Scientist: The target is Halobacterium nitroimidazole reductase NimA: MSHTRGVHLDAEERDAFLGAGGTGVVSFADASGPPHSIPVSYGYDDDTESFFFRLAYHADTEKPDPEDAAVSFVVYGETDEGWRSVVAKGDLESTDEDAVSTSALEALRRVDIPLVDVFERAPVETDFEFFRLQPTEFTGRKEAPPDE

The starting design is a 74-residue minibinder: QSQYEILFREVSAGYGGAEPEEVLARLRQRLRDLDRELEANRGKDPEYERYLKAEMNETQNEIYYTRIVIRKRQ

A model of the two together, with the target as the first chain:
Amino acid sequence: MSHTRGVHLDAEERDAFLGAGGTGVVSFADASGPPHSIPVSYGYDDDTESFFFRLAYHADTEKPDPEDAAVSFVVYGETDEGWRSVVAKGDLESTDEDAVSTSALEALRRVDIPLVDVFERAPVETDFEFFRLQPTEFTGRKEAPPDE
Amino acid sequence: QSQYEILFREVSAGYGGAEPEEVLARLRQRLRDLDRELEANRGKDPEYERYLKAEMNETQNEIYYTRIVIRKRQ
């Protein structure tokens, strides 16, 4: 095994990989069994280093209540420079809570949460909320560059 | 709070300055219409599908801003 294969991303490289939005997997803890992992679209705002999710937690959904949930969020993919991954951990917060600042609303205007049909039910029948993740743990990894 | 009012005013301008409750109803109808159009055209024209999805995303944001204004004014 080579220690040079798993190099940490610095903050600029991490933010460039995440872009304004994309797709990933959010995982919720479950005290009684395996965690719940859900593919989702995200928005990312590098000014606040925060992720945003558009979630409809309708009464008929099987997923856990996202309000104040502790989560692990993973984004990964192949780039022109090799594979990259990001792991972010923290608590989800509704953006309409009193504790959520005006800056979260401004960030929502800057991010791009993609609509991916396979992740979502017909949204016209369900109201949704925006949730913010301000990571308390936030790490990225990349393949080592080739020797040249 | 004042940021939600600013965002709502931008939305409302596209609906003749209507009050939030009317704007919300019209935005929900727009989202239903966009969804119907997307379903009717699924798999036919990728550029048009991207356009419809982008319009739906924007409409969802506008619905959210409008809902918050209604709640905050109560």

Where do they meet?

Colleague: Binder helix 1 meets the target helix bearing L105 and R109, and helix 2 reaches target V124 and D127. Helix 3 crosses target L115, R54, F128 and F130, with acidic target residues at either end. Every structure and binding outcome here is computed, not measured.

Scientist: Binder R32 rests on target V124, and binder N57 hydrogen-bonds to target R54. Can the R32L, N57F design out-bind the start, our first template?

Colleague: No, it is predicted to tie, so the template stays. L32 only grazes V124, while F57 lies against target R54, L115 and E120. That packing, and a new hydrogen bond from binder N61 to R54, may offset the lost polar contacts.

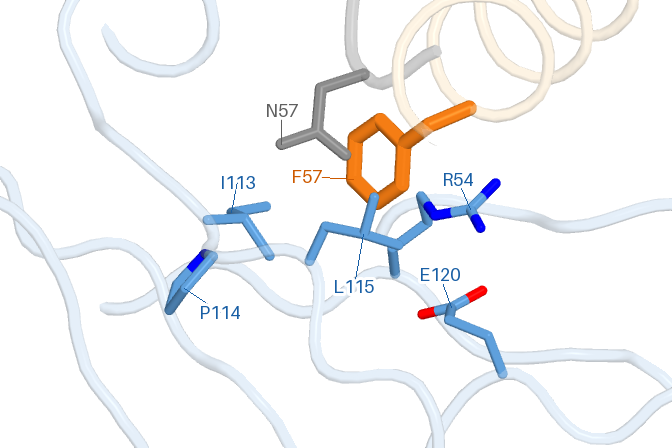
N57F beside target R54, L115 and E120, with the old side chain gray, the new one orange and target residues blue. The close-ups each come from a single predicted structure, whose polar contacts are dashed; a bond that most other predictions lack is treated as absent in the text.

Scientist: Binder L7 touches target R109, and binder K53 touches target L115 and pairs with D117. How would you describe the impact of L7S and K53F, together with N57D beside target R54?

Colleague: Negative, most likely. The binder cannot be placed reliably, so its new contacts are unknown. Losing leucine's packing and lysine's charge could both contribute.

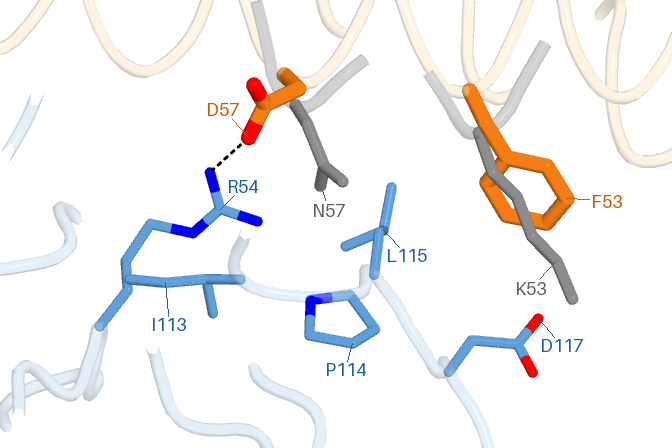
N57D and K53F with target R54, L115 and D117.

Scientist: Binder R67, on helix 3, forms salt bridges with target D127 and E129 and hydrogen-bonds to the F128 backbone. Is R67N, combined with L7G opposite target R109, likely to gain or lose affinity?

Colleague: Likely to lose it, again without a dependable pose. Asparagine lacks arginine's reach and charge, and glycine tends to loosen helices, so either could be responsible.

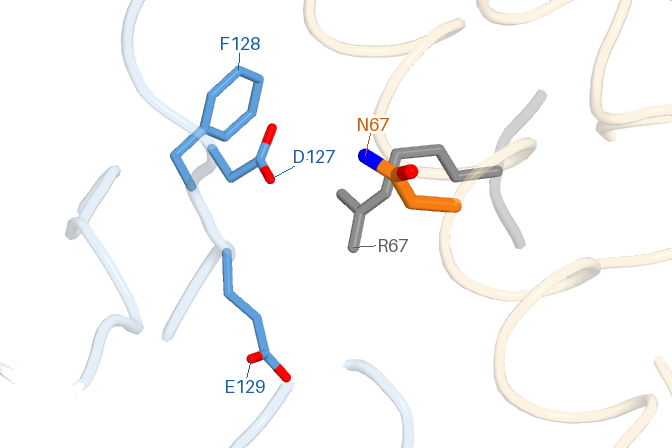
R67N with target D127, F128 and E129.

Scientist: Binder K53, R67 and K72 pair with target D117, D127/E129 and D98, respectively. Is combining K53F, R67A and K72A beneficial, detrimental or neutral?

Colleague: Detrimental in the prediction, by a wide margin. No trustworthy arrangement emerges, but stripping positive charges from helix 3 plausibly weakens its attraction to this acidic surface.

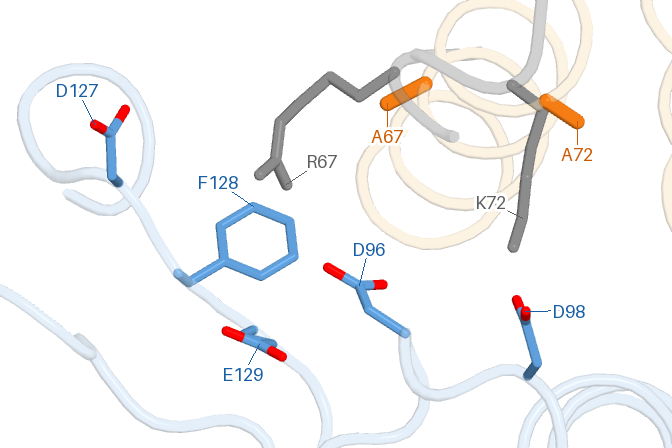
R67A and K72A with target D98, D127 and E129.

Scientist: Binder K53 and M56 both lean on target L115. Does K53W with M56S make the association less stable?

Colleague: Yes, the modelled association becomes less stable. W53 still reaches L115 but cannot form the salt bridge to target D117, and the short S56 hardly reaches L115. Either loss may matter.

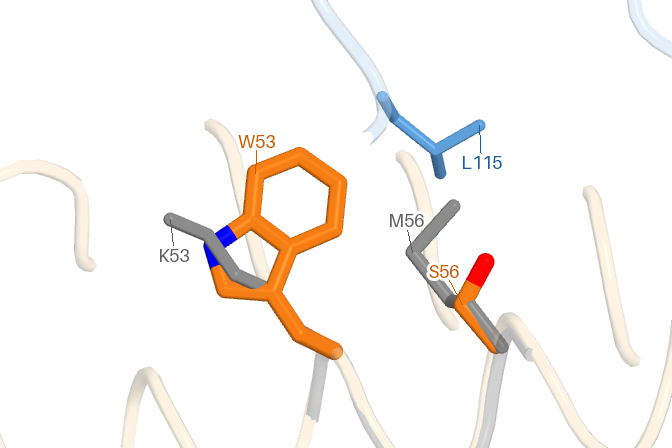
K53W and M56S at target L115, with the old binder laid onto the new pose.

Scientist: On helix 3, binder A54 has no steady partner, and I68 rests against target D96. Can the A54R, I68Q design out-bind the template?

Colleague: Yes, it is predicted to, and it becomes the template. The binder's new R54 also lacks a steady partner, and Q68 merely brushes target D96 and E129, so contacts explain little. Added positive charge, or a polar residue replacing a greasy one, may suit the acidic surroundings.

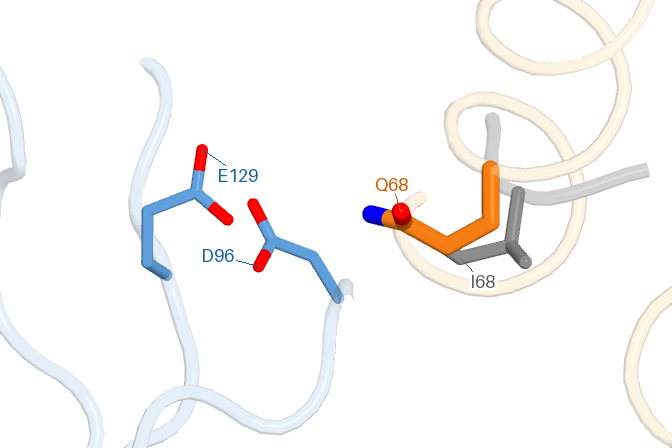
I68Q with target D96 and E129.

Scientist: Binder M56 still covers target L115. What is the impact of M56Q alone?

Colleague: Negative, most likely. Q56 keeps touching L115, but its polar amide is probably a poorer partner for leucine than methionine is. That fits the earlier loss involving serine here.

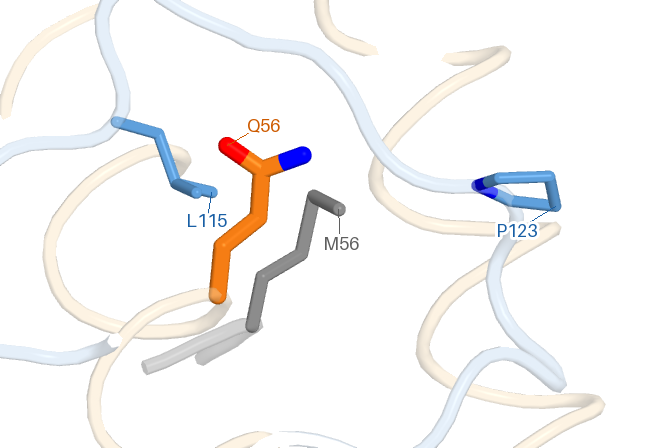
M56Q with target L115 and P123.

Scientist: Binder Q68 only skims target D96 and E129. Would Q68H gain or lose affinity?

Colleague: Likely neither; predicted affinity holds, and the template stays. H68 hydrogen-bonds to D96, but binder R67 and R71 lose their salt bridges to E129, perhaps cancelling the gain.

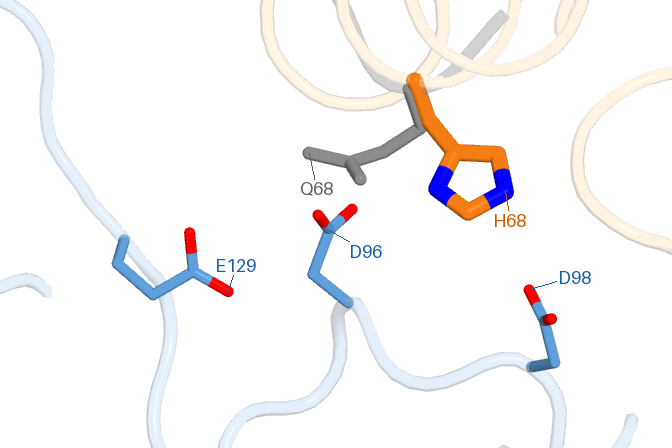
Q68H with target D96, D98 and E129.

Scientist: Binder Q3 hydrogen-bonds to target T102 and touches L105, binder loop residue R42 pairs with target D117, and binder Q68 sits near target D96. Which label fits Q3K, R42H and Q68K together?

Colleague: Detrimental, as computed. K3 hydrogen-bonds to the target V100 backbone, and K68 pairs with target D96 and E129, but H42 loses touch with the target. The missing D117 bridge may outweigh those additions, though no substitution is isolated.

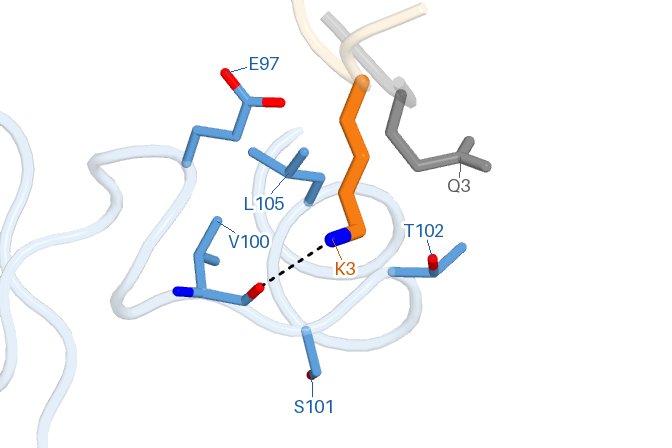
Q3K with target V100, S101, T102 and L105.

Scientist: In this template, binder N57 hydrogen-bonds to target D112 and the I113 backbone. Does N57Q destabilize the association?

Colleague: No, predicted stability is about the same, so N57 stays. The longer amide keeps the D112 bond and gives up the backbone one, apparently at little cost.

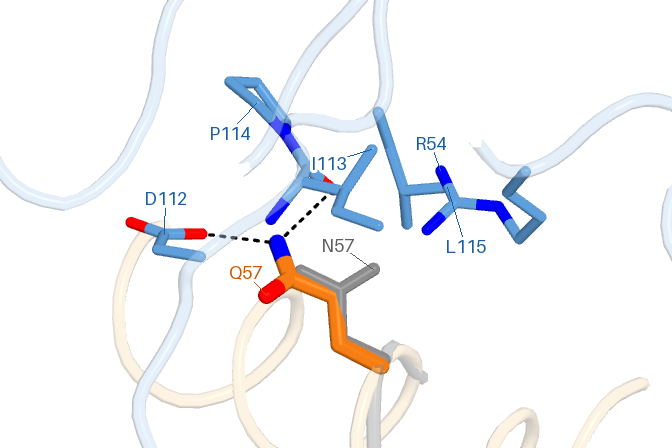
N57Q with target R54, D112 and I113.

Scientist: Binder Y4 hydrogen-bonds to the target T95 backbone and touches V100 and L105. Binder R32 and R42 meet target V124 and D117, respectively. Can Y4R, R32E and R42K together out-bind the template?

Colleague: No, the prediction is a tie, and they are not kept. R4 scarcely reaches L105, but E32 still rests on V124 and K42 preserves the salt bridge. This suggests that either positive side chain serves at 42, while position 32 tolerates a charge reversal.

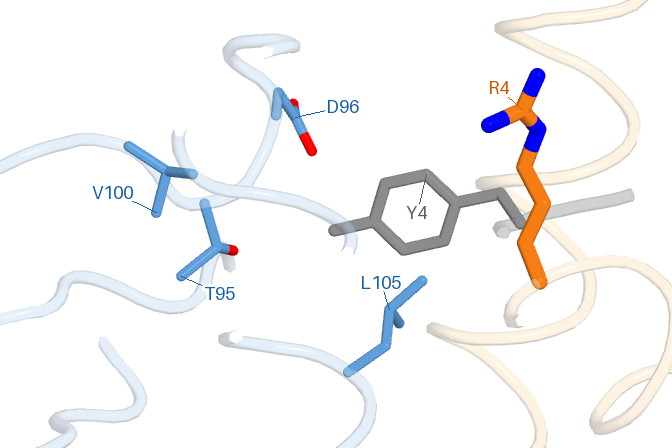
Y4R with target T95, V100 and L105.

Scientist: Binder Q3, near the start of helix 1, contacts target T102 and L105. How would you describe the impact of Q3I?

Colleague: Negative, most likely. I3 keeps L105 but loses T102, including the hydrogen bond. That bond also disappears in the preceding tie, so its loss is an incomplete explanation.

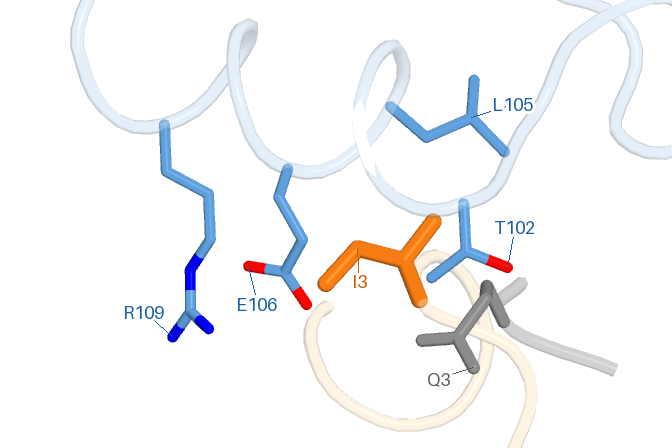
Q3I with target T102, L105 and E106.

Scientist: Binder Y4 bonds to target T95, binder L7 lies on target R109, and binder K53 now only grazes target L115. Should Y4F, L7V and K53Q together gain or lose affinity?

Colleague: Neither; affinity is expected to hold, leaving the template unchanged. F4 lacks the bonding hydroxyl but lies against target D96, S101 and L105. V7 brushes target L105 and R109, and Q53 remains marginal. New packing between binder Y65 and target L105 may compensate.

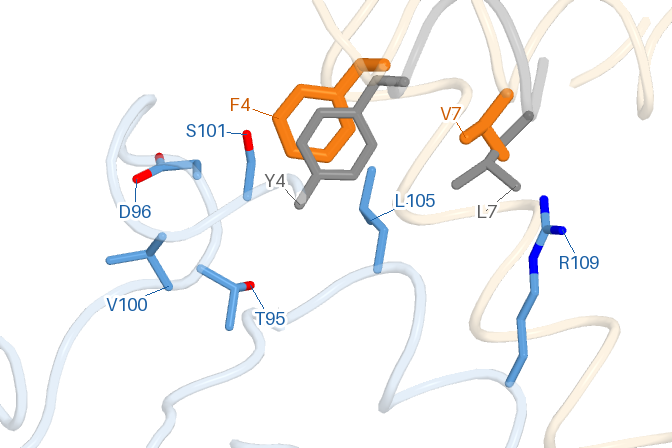
Y4F and L7V with target T95, D96, S101, L105 and R109.

Scientist: Binder Y64, on helix 3, hydrogen-bonds to target T95 and lies over strand residues E129 and F130. Is Y64I beneficial, detrimental or neutral?

Colleague: Beneficial, by prediction, and it joins the template. I64 keeps E129 and F130 and adds target R54 and F128, while binder Y4 shifts its bond from the T95 backbone to the side chain. A compact hydrophobic residue probably fits this aromatic patch better than tyrosine.

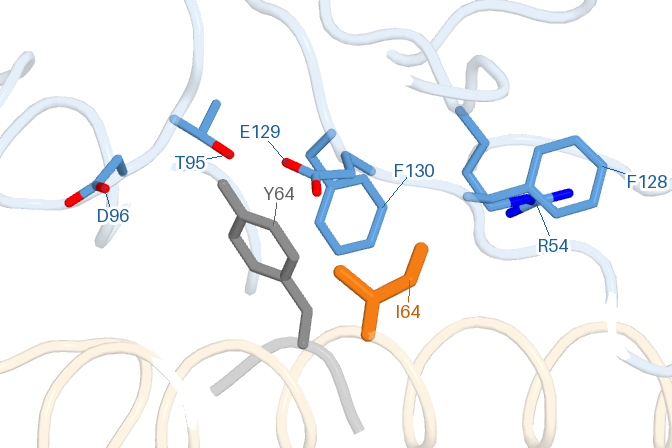
Y64I with target R54, T95, F128, E129 and F130.

Scientist: Binder Q3 now touches target L105 and E106, and its backbone bonds to target E97. Binder Q60 lies on target F128, and binder Q68 skims target D96 and E129. Do Q3T, Q60T and Q68M make the association less stable?

Colleague: No, the modelled association becomes more stable, and all three enter the template. T3 keeps L105, T60 keeps F128, and M68 settles against E129. Binder L31 also gains target P123. The shorter threonines may allow a closer fit, but the credit cannot be divided.

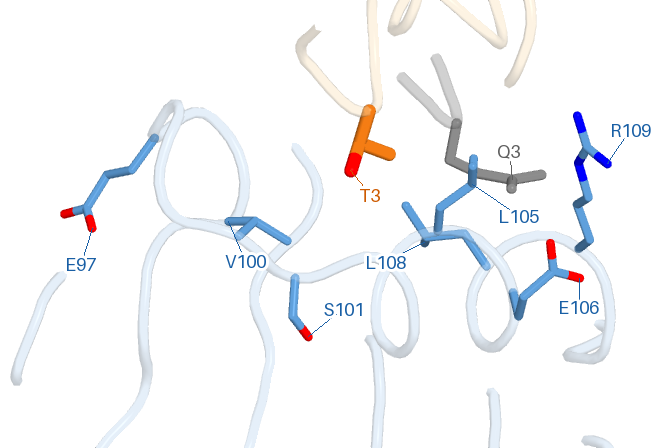
Q3T with target E97, L105 and E106.

Scientist: Binder L7 touches target R109, and binder K72 pairs with target D98. Binder N57 now bonds to target R54 and the I113 backbone, and touches L115. Can the L7I, N57L, K72R design out-bind the template?

Colleague: No, it is predicted to fall far short. R72 keeps its bridge, but I7 loses contact, L57 rests on R54 without hydrogen bonds, and binder Y4 loses target T95 and F130. Disturbed helix 1 packing and the lost bonds may both contribute, although an earlier design tolerates nonpolar F57.

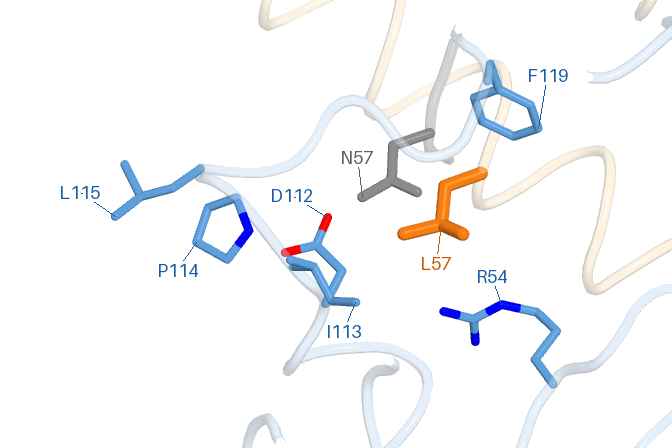
N57L with target R54, I113 and L115.

Scientist: Which design is best overall?

Colleague: The one carrying Q3T, A54R, Q60T, Y64I and I68M, with a confidently modelled interface and far better predicted binding than the start: QSTYEILFREVSAGYGGAEPEEVLARLRQRLRDLDRELEANRGKDPEYERYLKREMNETTNEIIYTRMVIRKRQ

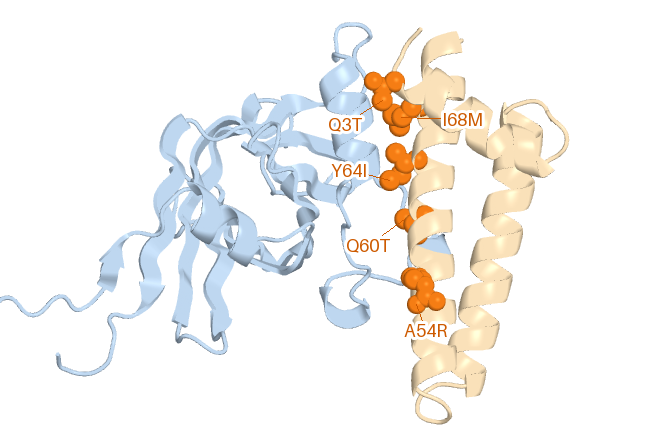
The final complex, with the target pale blue, the binder pale orange and side chains that differ from the start as orange spheres.

Scientist: What does this target want from a binder?

Colleague: The predictions favor hydrophobic packing by helix 3, most clearly isoleucine at 64 against target F128 and F130, and methionine at 56 against target L115. Binder T3, T60 and M68 are supported only as a group. The amides of binder N57 and N61 bond to target R54, while binder Y4 and L7 seat helix 1, though 4, 7 and 57 tolerate some substitutions.

Around that center, they favor complementary charges: positive binder residues at 28, 42, 67, 71 and 72 facing the target's acids, and binder E10 facing target R109. They disfavor polar replacements at 56, isoleucine at 3, and combinations that remove the charge at 42 or 67 or put glycine, serine or isoleucine at 7.